# Fitting a nanobody to ribosome-binding factor A

This site on bacterial ribosome-binding factor A mixes charged side chains, aromatic rings and aliphatic groups across helices, strands and loops. A binder has to cover the greasy parts while compensating each polar group for the water it displaces.

Target sequence: MNGCSRVKRVGSLLRREISLVLRDRVKDPRVREVVVTGVDVSEDLRYARAYVSVMGSPQEQRDAIEGLNRASRFIRAELGRRLRIRRIPEIAFLRDTSFEYGAYIEELLRRVRGGG

Starting nanobody: DVQLVESGGGLVQPGGSLRLSCAASGFTFSDGAMGWFRQAPGKEREFIGAIRLSDGTYYYAVSEKGRFTISRDNSKNTLYLQMNSLRPEDTAVYYCAAQTRFHPYVMNAQRYFYWGQGTLVTVSS

Folding the sequences together gives this model.
Amino acid sequence: MNGCSRVKRVGSLLRREISLVLRDRVKDPRVREVVVTGVDVSEDLRYARAYVSVMGSPQEQRDAIEGLNRASRFIRAELGRRLRIRRIPEIAFLRDTSFEYGAYIEELLRRVRGGG
Amino acid sequence: DVQLVESGGGLVQPGGSLRLSCAASGFTFSDGAMGWFRQAPGKEREFIGAIRLSDGTYYYAVSEKGRFTISRDNSKNTLYLQMNSLRPEDTAVYYCAAQTRFHPYVMNAQRYFYWGQGTLVTVSS
Repeated sequence: MNGCSRVKRVGSLLRREISLVLRDRVKDPRVREVVVTGVDVSEDLRYARAYVSVMGSPQEQRDAIEGLNRASRFIRAELGRRLRIRRIPEIAFLRDTSFEYGAYIEELLRRVRGGG
Repeated sequence: DVQLVESGGGLVQPGGSLRLSCAASGFTFSDGAMGWFRQAPGKEREFIGAIRLSDGTYYYAVSEKGRFTISRDNSKNTLYLQMNSLRPEDTAVYYCAAQTRFHPYVMNAQRYFYWGQGTLVTVSS
């Protein structure tokens, strides 16, 4: 195993725990039906980006992201109660666009291993 | 704090070459990526290529095949972009970017946590 960074471990923990908070503590069904697909954290662990997959029209997707970000302080507080750690990163929610890139990337990307 | 600082941009004639540099400081992650993007006026940011830091795998956009080469100097923590056979459509602000954790969709700019200020490349006679 190549050394697993603290950033990676915290990101994975937050992905799981945010998912549970959204399922268990958030009432808005449009927000509850999102899927957290990943969490990136800053090097100093103070900030996090939570990526979500949202079903629906583009307007419904924007509304869900806006609602998640309005609830971000509530979600962070819930995580603090669950995780018993000194500091929970500030969380911004972003729509996961990887599906759009996944189809595009097979057409447009070539991999080269080694030096450049 | 993590900083990325690009340099090497400027005015060059069509057919010319430039080497851009991105000096990185303040990061210690070993399983992320560093890459280059560009943005021409009025267009969306475009992926050029990246290197996965843990294993040295390079990724290039197919559209830039053969003209652009990414390399790095680990002793200086610097990423380079060598651009050859430049054309007027290569005119853009070029950005260095870094992921704190590697994502398979390396061309997705959303997944890069850190960005440099950009360096302007103008290709014109």

All structures and outcomes here are computed predictions, and real binding may differ. Residues are numbered sequentially along each chain, without an antibody numbering scheme. Each mutant is built on and compared with the incumbent, the best design so far. The first incumbent is the starting nanobody, which cannot be placed reliably on the target.

## 1. G56Y+N108D

G56Y in CDR2 and N108D in CDR3 together rank worse. One adds a ring and the other a negative charge, but neither design docks convincingly, so contacts cannot explain the drop.

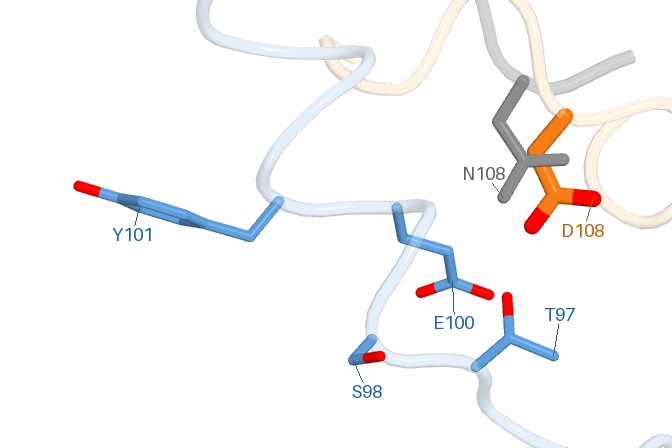
N108D near target T97, S98, E100 and Y101, with the old side chain gray, the new one orange and target residues blue. The close-ups each come from a single predicted structure, whose polar contacts are dashed; the text goes by what most predictions agree on, which may be fewer bonds.

## 2. F29S+N108S

F29S+N108S ranks far better and becomes the incumbent. A defined complex emerges, in which the backbone of S29 in CDR1 hydrogen-bonds to target E43 while binder S108 only grazes target S98. Shedding the bulky phenylalanine may let CDR1 settle, though the two effects are not separated.

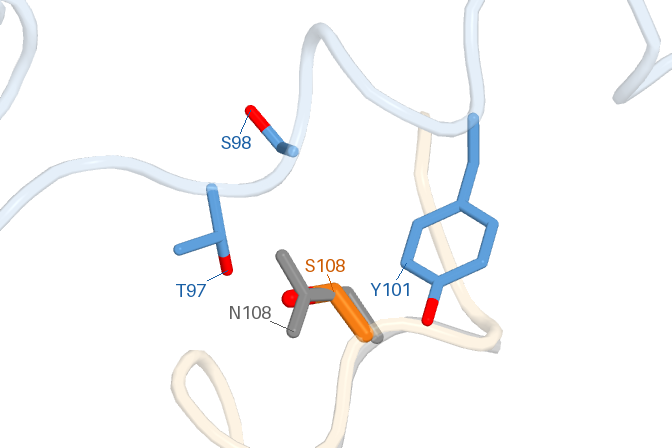
N108S beside target T97, S98 and Y101.

## 3. Y58R+F113H

With Y58R+F113H, the design ranks far worse. The incumbent's Y58, in CDR2, has no consistent partner, but its F113, in CDR3, rests against target D40, V41, S42, Y47 and R49. Histidine, smaller and more polar, may fill that space poorly. The mutant has no dependable placement to confirm this.

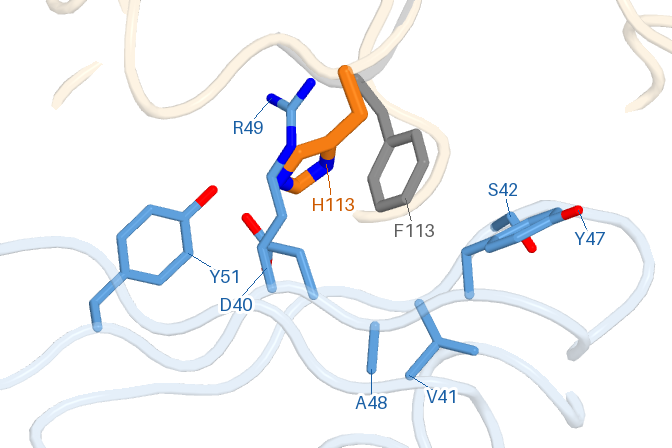
F113H overlaid on the incumbent's pose, among target D40, V41, S42, Y47 and R49.

## 4. Q110N+Y114K

The CDR3 pair Q110N+Y114K also ranks far worse, and its position becomes uncertain. Binder Q110 normally hydrogen-bonds to the backbone of target R95 and T97, a span that the shorter asparagine may not manage. Lysine meanwhile removes the ring that lies against target E43 and the hydroxyl that bonds to its backbone.

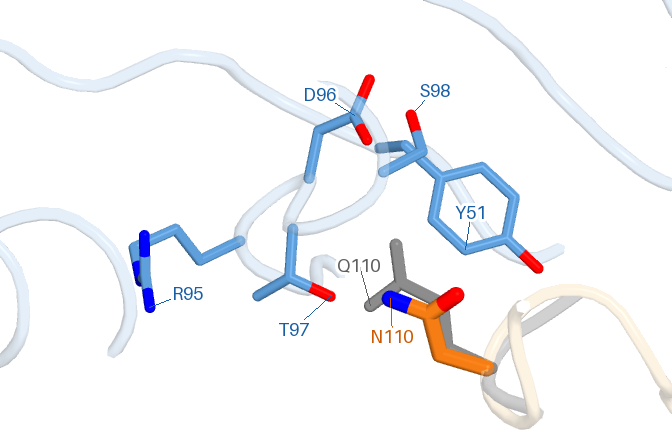
Q110N overlaid on the incumbent's pose, near target Y51, R95 and T97.

## 5. Y58T+T100N

Combining Y58T with T100N gives a mutant that ranks far worse and lacks a credible pose. T100 in the incumbent's CDR3 hydrogen-bonds to the backbone of target V41. Asparagine is polar too, but its longer reach may not suit that geometry. Y58T could share the blame.

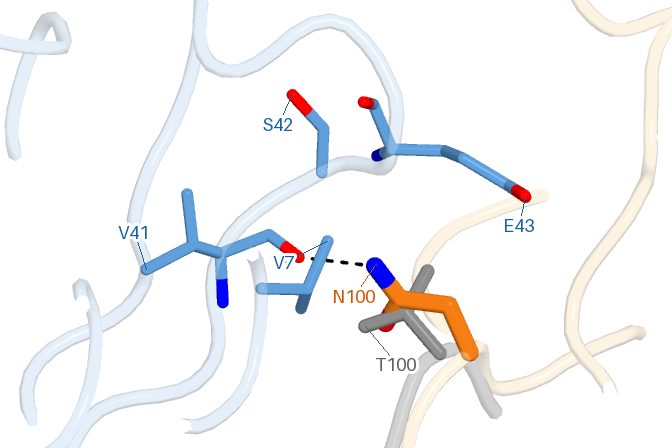
T100N beside target V7, V41, S42 and E43.

## 6. T28Y+R101Y

T28Y+R101Y ranks about the same, so the incumbent stays. Binder position 28 now bonds to target E43 through its backbone instead of its side chain. The tyrosine at binder 101 gives up arginine's hydrogen bond to target S12, but bonds to target D40 and the V39 backbone while still touching K8. Gains and losses may simply cancel.

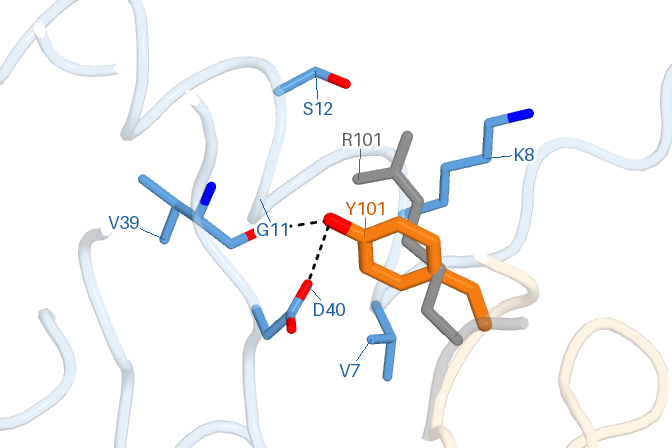
R101Y among target V7, K8, S12, V39 and D40.

## 7. Y58T+Q110E

The mutant carrying Y58T+Q110E ranks far worse, with no trustworthy complex. Glutamate keeps glutamine's shape but cannot donate side-chain hydrogen bonds, and it would probably point a negative charge at the backbone carbonyls of target R95 and T97. Again, Y58T clouds the attribution.

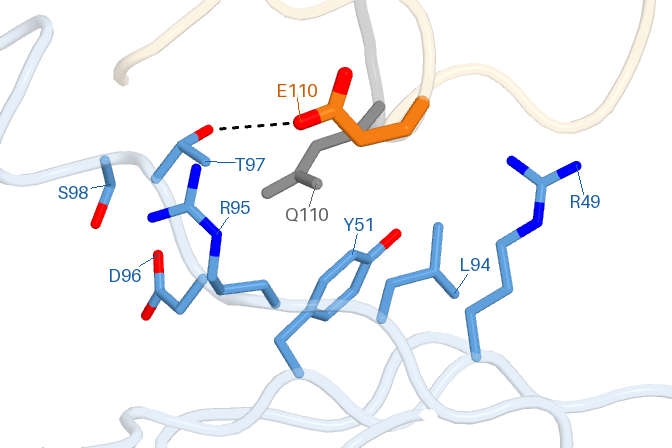
Q110E near target R49, Y51, R95 and T97.

## 8. Y105I+S108N

Y105I+S108N ranks far better, and both replacements carry forward alongside F29S. Binder Y105 lay against target S98 and G102, whereas isoleucine meets the more hydrophobic Y101 and I105 of the target helix. Asparagine, restored at binder 108, hydrogen-bonds to target T97 and S98 and touches Y101, where serine made only glancing contact with S98.

Binder V106 and M107 also gain contact with target L109. This whole stretch of CDR3 appears to fit more closely, though neither replacement can take sole credit.

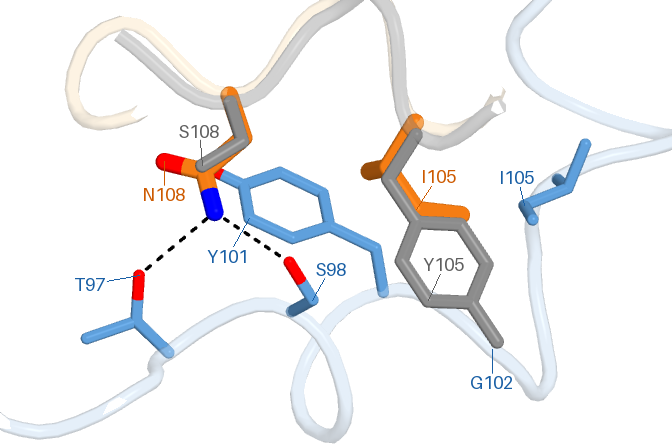
Y105I+S108N against target T97, S98, Y101, G102 and I105.

## 9. T28K+N108Q

Against the new incumbent, T28K+N108Q ranks worse. Lysine keeps the binder's backbone bond to target E43 but loses the one made by threonine's hydroxyl. Glutamine preserves the bonds to target T97 and S98. The missing hydroxyl is therefore a plausible cost, although glutamine's extra length may matter too.

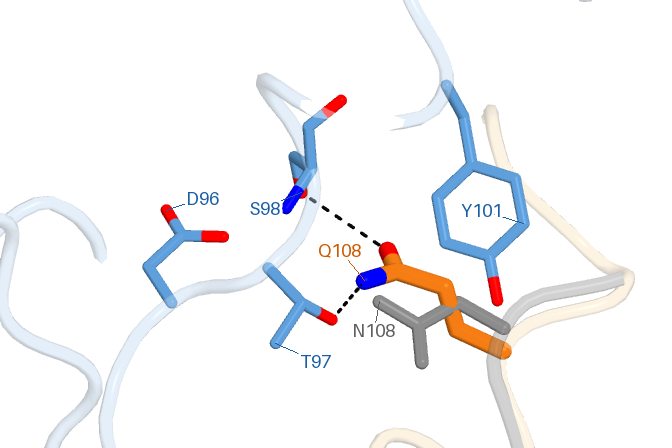
N108Q beside target D96, T97, S98 and Y101.

## 10. M107Y+F113V

M107Y+F113V ranks far worse and no longer docks reliably. The incumbent's flexible M107 nestles among target Y101, L108 and L109, where a rigid ring may fit badly. Valine at binder 113 is probably too small to cover the surface that phenylalanine spans.

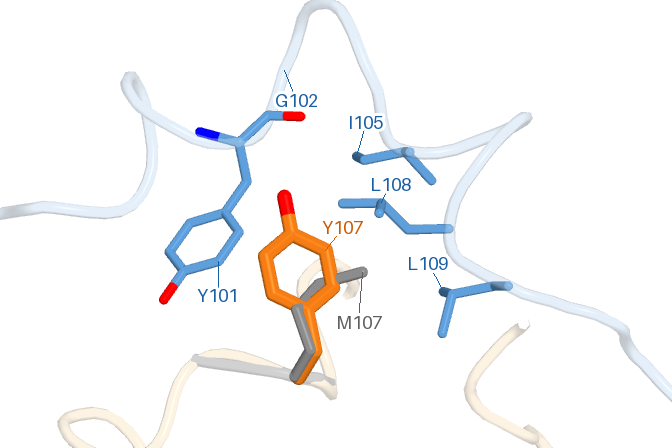
M107Y overlaid on the incumbent's pose, near target Y101, I105, L108 and L109.

## 11. D31T+Y58T

Introducing two threonines, D31T+Y58T, leaves the design ranking worse. D31 in CDR1 hydrogen-bonds to the side chain and backbone of target S5, while threonine merely brushes target C4.

In this incumbent, binder Y58 leans on target V112 and pairs with it backbone to backbone. Threonine keeps the pairing and trades the packing for another hydrogen bond, and binder T57 gains contact with target R111. These additions apparently do not repay the losses.

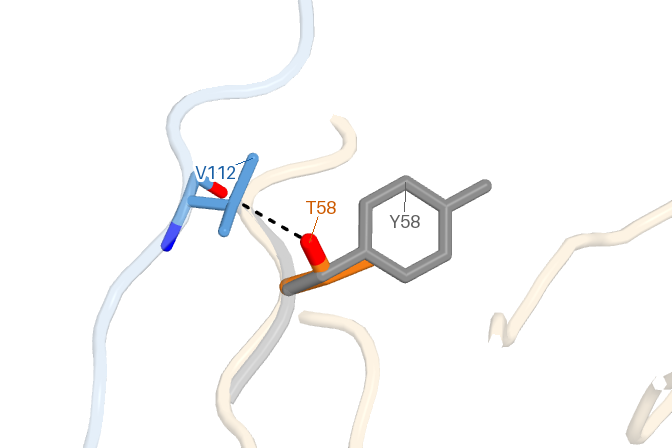
Y58T beside target V112.

## 12. Y58V+R111G

The Y58V+R111G mutant ranks far worse, and its placement is unresolved. Binder R111 forms a salt bridge with target D40 and lies against Y51. Glycine can do neither and may loosen CDR3, while valine removes the ring that covered target V112.

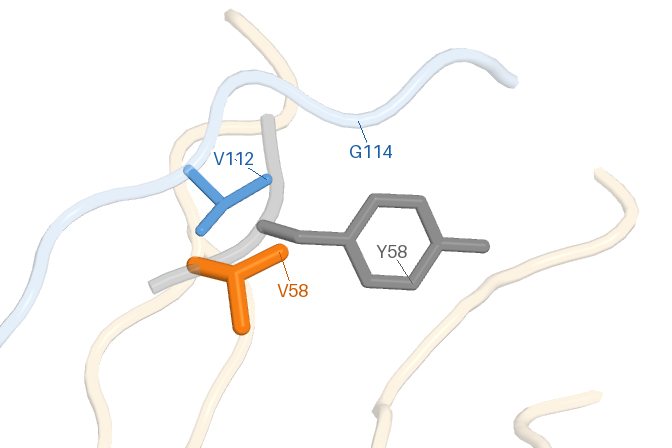
Y58V near target V112 and G114.

## 13. M107Y+Q110T

Pairing M107Y with Q110T ranks far worse. The new tyrosine still contacts target Y101 and L109, and even bonds to the Y101 backbone. Threonine keeps the binder's backbone bonds to target R49 and Y51, but loses glutamine's packing and its bonds to target R95 and T97. Binder D31 also lets go of the target S5 backbone. The losses suggest that reach matters at binder 110, without clearing M107Y.

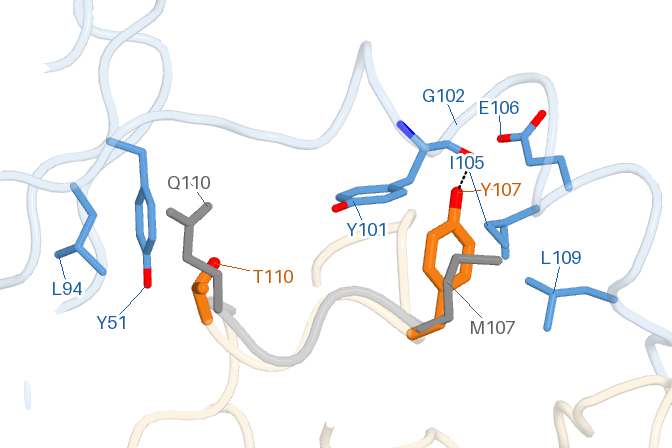
M107Y+Q110T among target Y51, L94, Y101, I105 and L109.

## 14. S29F+G56S

S29F+G56S ranks far worse as well. Serine at binder 56 retains the backbone pairing with target G114. Phenylalanine at binder 29, however, loses the bond to target E43, and binder F27 and Y114 stop resting against that glutamate. Together with mutant 2, this points to a preference for a small residue at 29, though neither mutant isolates it.

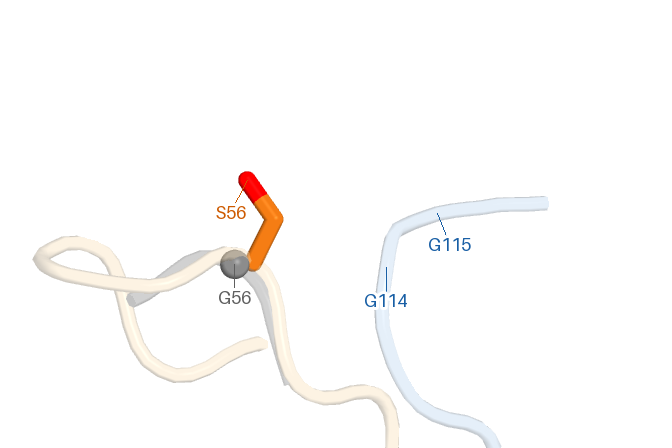
G56S beside target G114 and G115.

## 15. T100F+F113H

With T100F+F113H, the nanobody ranks far worse and finds no convincing pose. Phenylalanine cannot supply threonine's hydrogen bond to the target V41 backbone and may crowd the area. Histidine at binder 113 changes a contact with the same target strand, so the problems may compound.

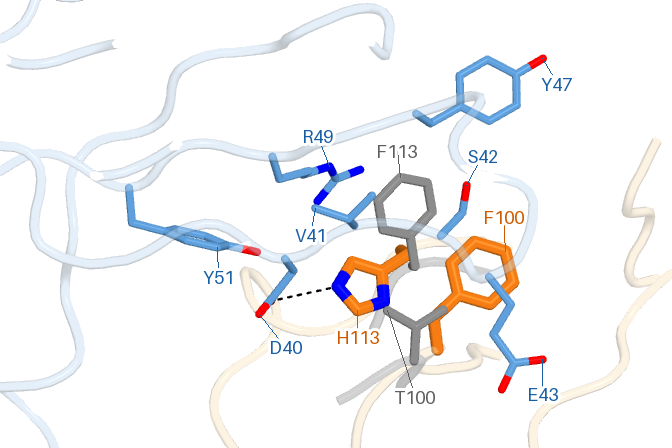
T100F+F113H among target D40, V41, S42, E43, Y47 and R49.

## 16. R111L+Y112E

R111L+Y112E ranks far worse, leaving the complex ill defined. Leucine cannot form the salt bridge to target D40. Binder Y112 bonds to target R49 through its backbone, which glutamate could in principle also do, but together the replacements turn a positive segment negative near an acidic partner.

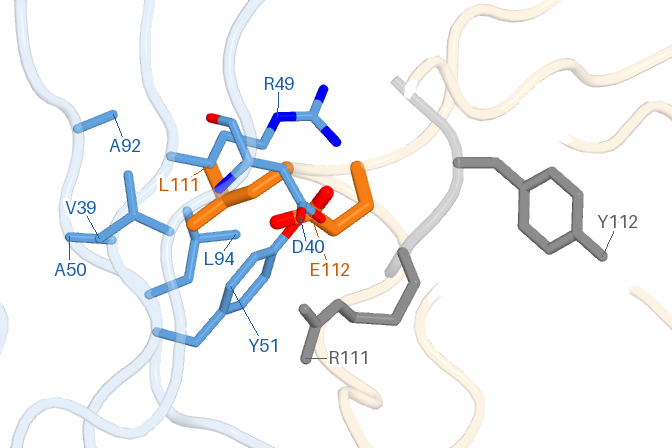
R111L+Y112E overlaid on the incumbent's pose, near target D40, R49 and Y51.

## What this target wants

The best design overall is mutant 8: DVQLVESGGGLVQPGGSLRLSCAASGFTSSDGAMGWFRQAPGKEREFIGAIRLSDGTYYYAVSEKGRFTISRDNSKNTLYLQMNSLRPEDTAVYYCAAQTRFHPIVMNAQRYFYWGQGTLVTVSS

It ranks far better than the start and has a confidently predicted interface. Because binder position 108 returns to asparagine, its net change is F29S+Y105I.

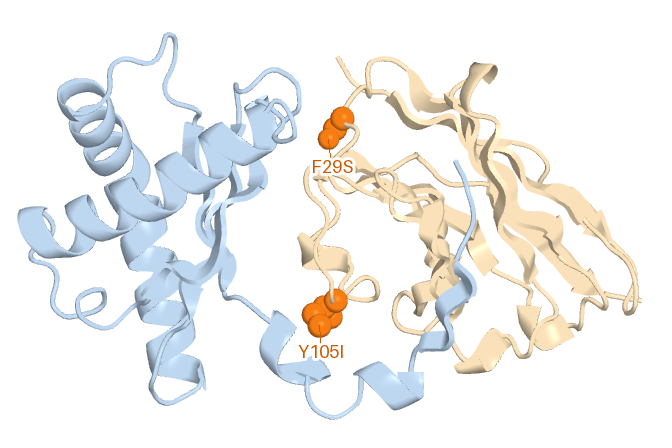
The final complex, with the target pale blue, the binder pale orange and the side chains changed by F29S+Y105I as orange spheres.

The predictions favor a CDR3 that matches two kinds of surface. Hydrophobic I105, V106 and M107 on the binder cover target Y101, I105, L108 and L109. Along the more polar surface, the binder offers a hydroxyl at 100 for the target V41 backbone, amides at 108 and 110 for the region around target T97, a positive charge at 111 for target D40, and aromatic rings at 113 and 114.

In CDR1, the predictions favor small polar residues, with T28 and S29 facing target E43 and D31 facing target S5. Binder G56, Y58, Y60 and V62 add backbone pairing along the target's C-terminal stretch.

Since replacements come in pairs, each single-position preference is an inference. On that basis, the predictions argue against bulk at binder 29 or 100, tyrosine at 107, a shorter or acidic side chain at 110, loss of the charge at 111, and a smaller side chain at 113.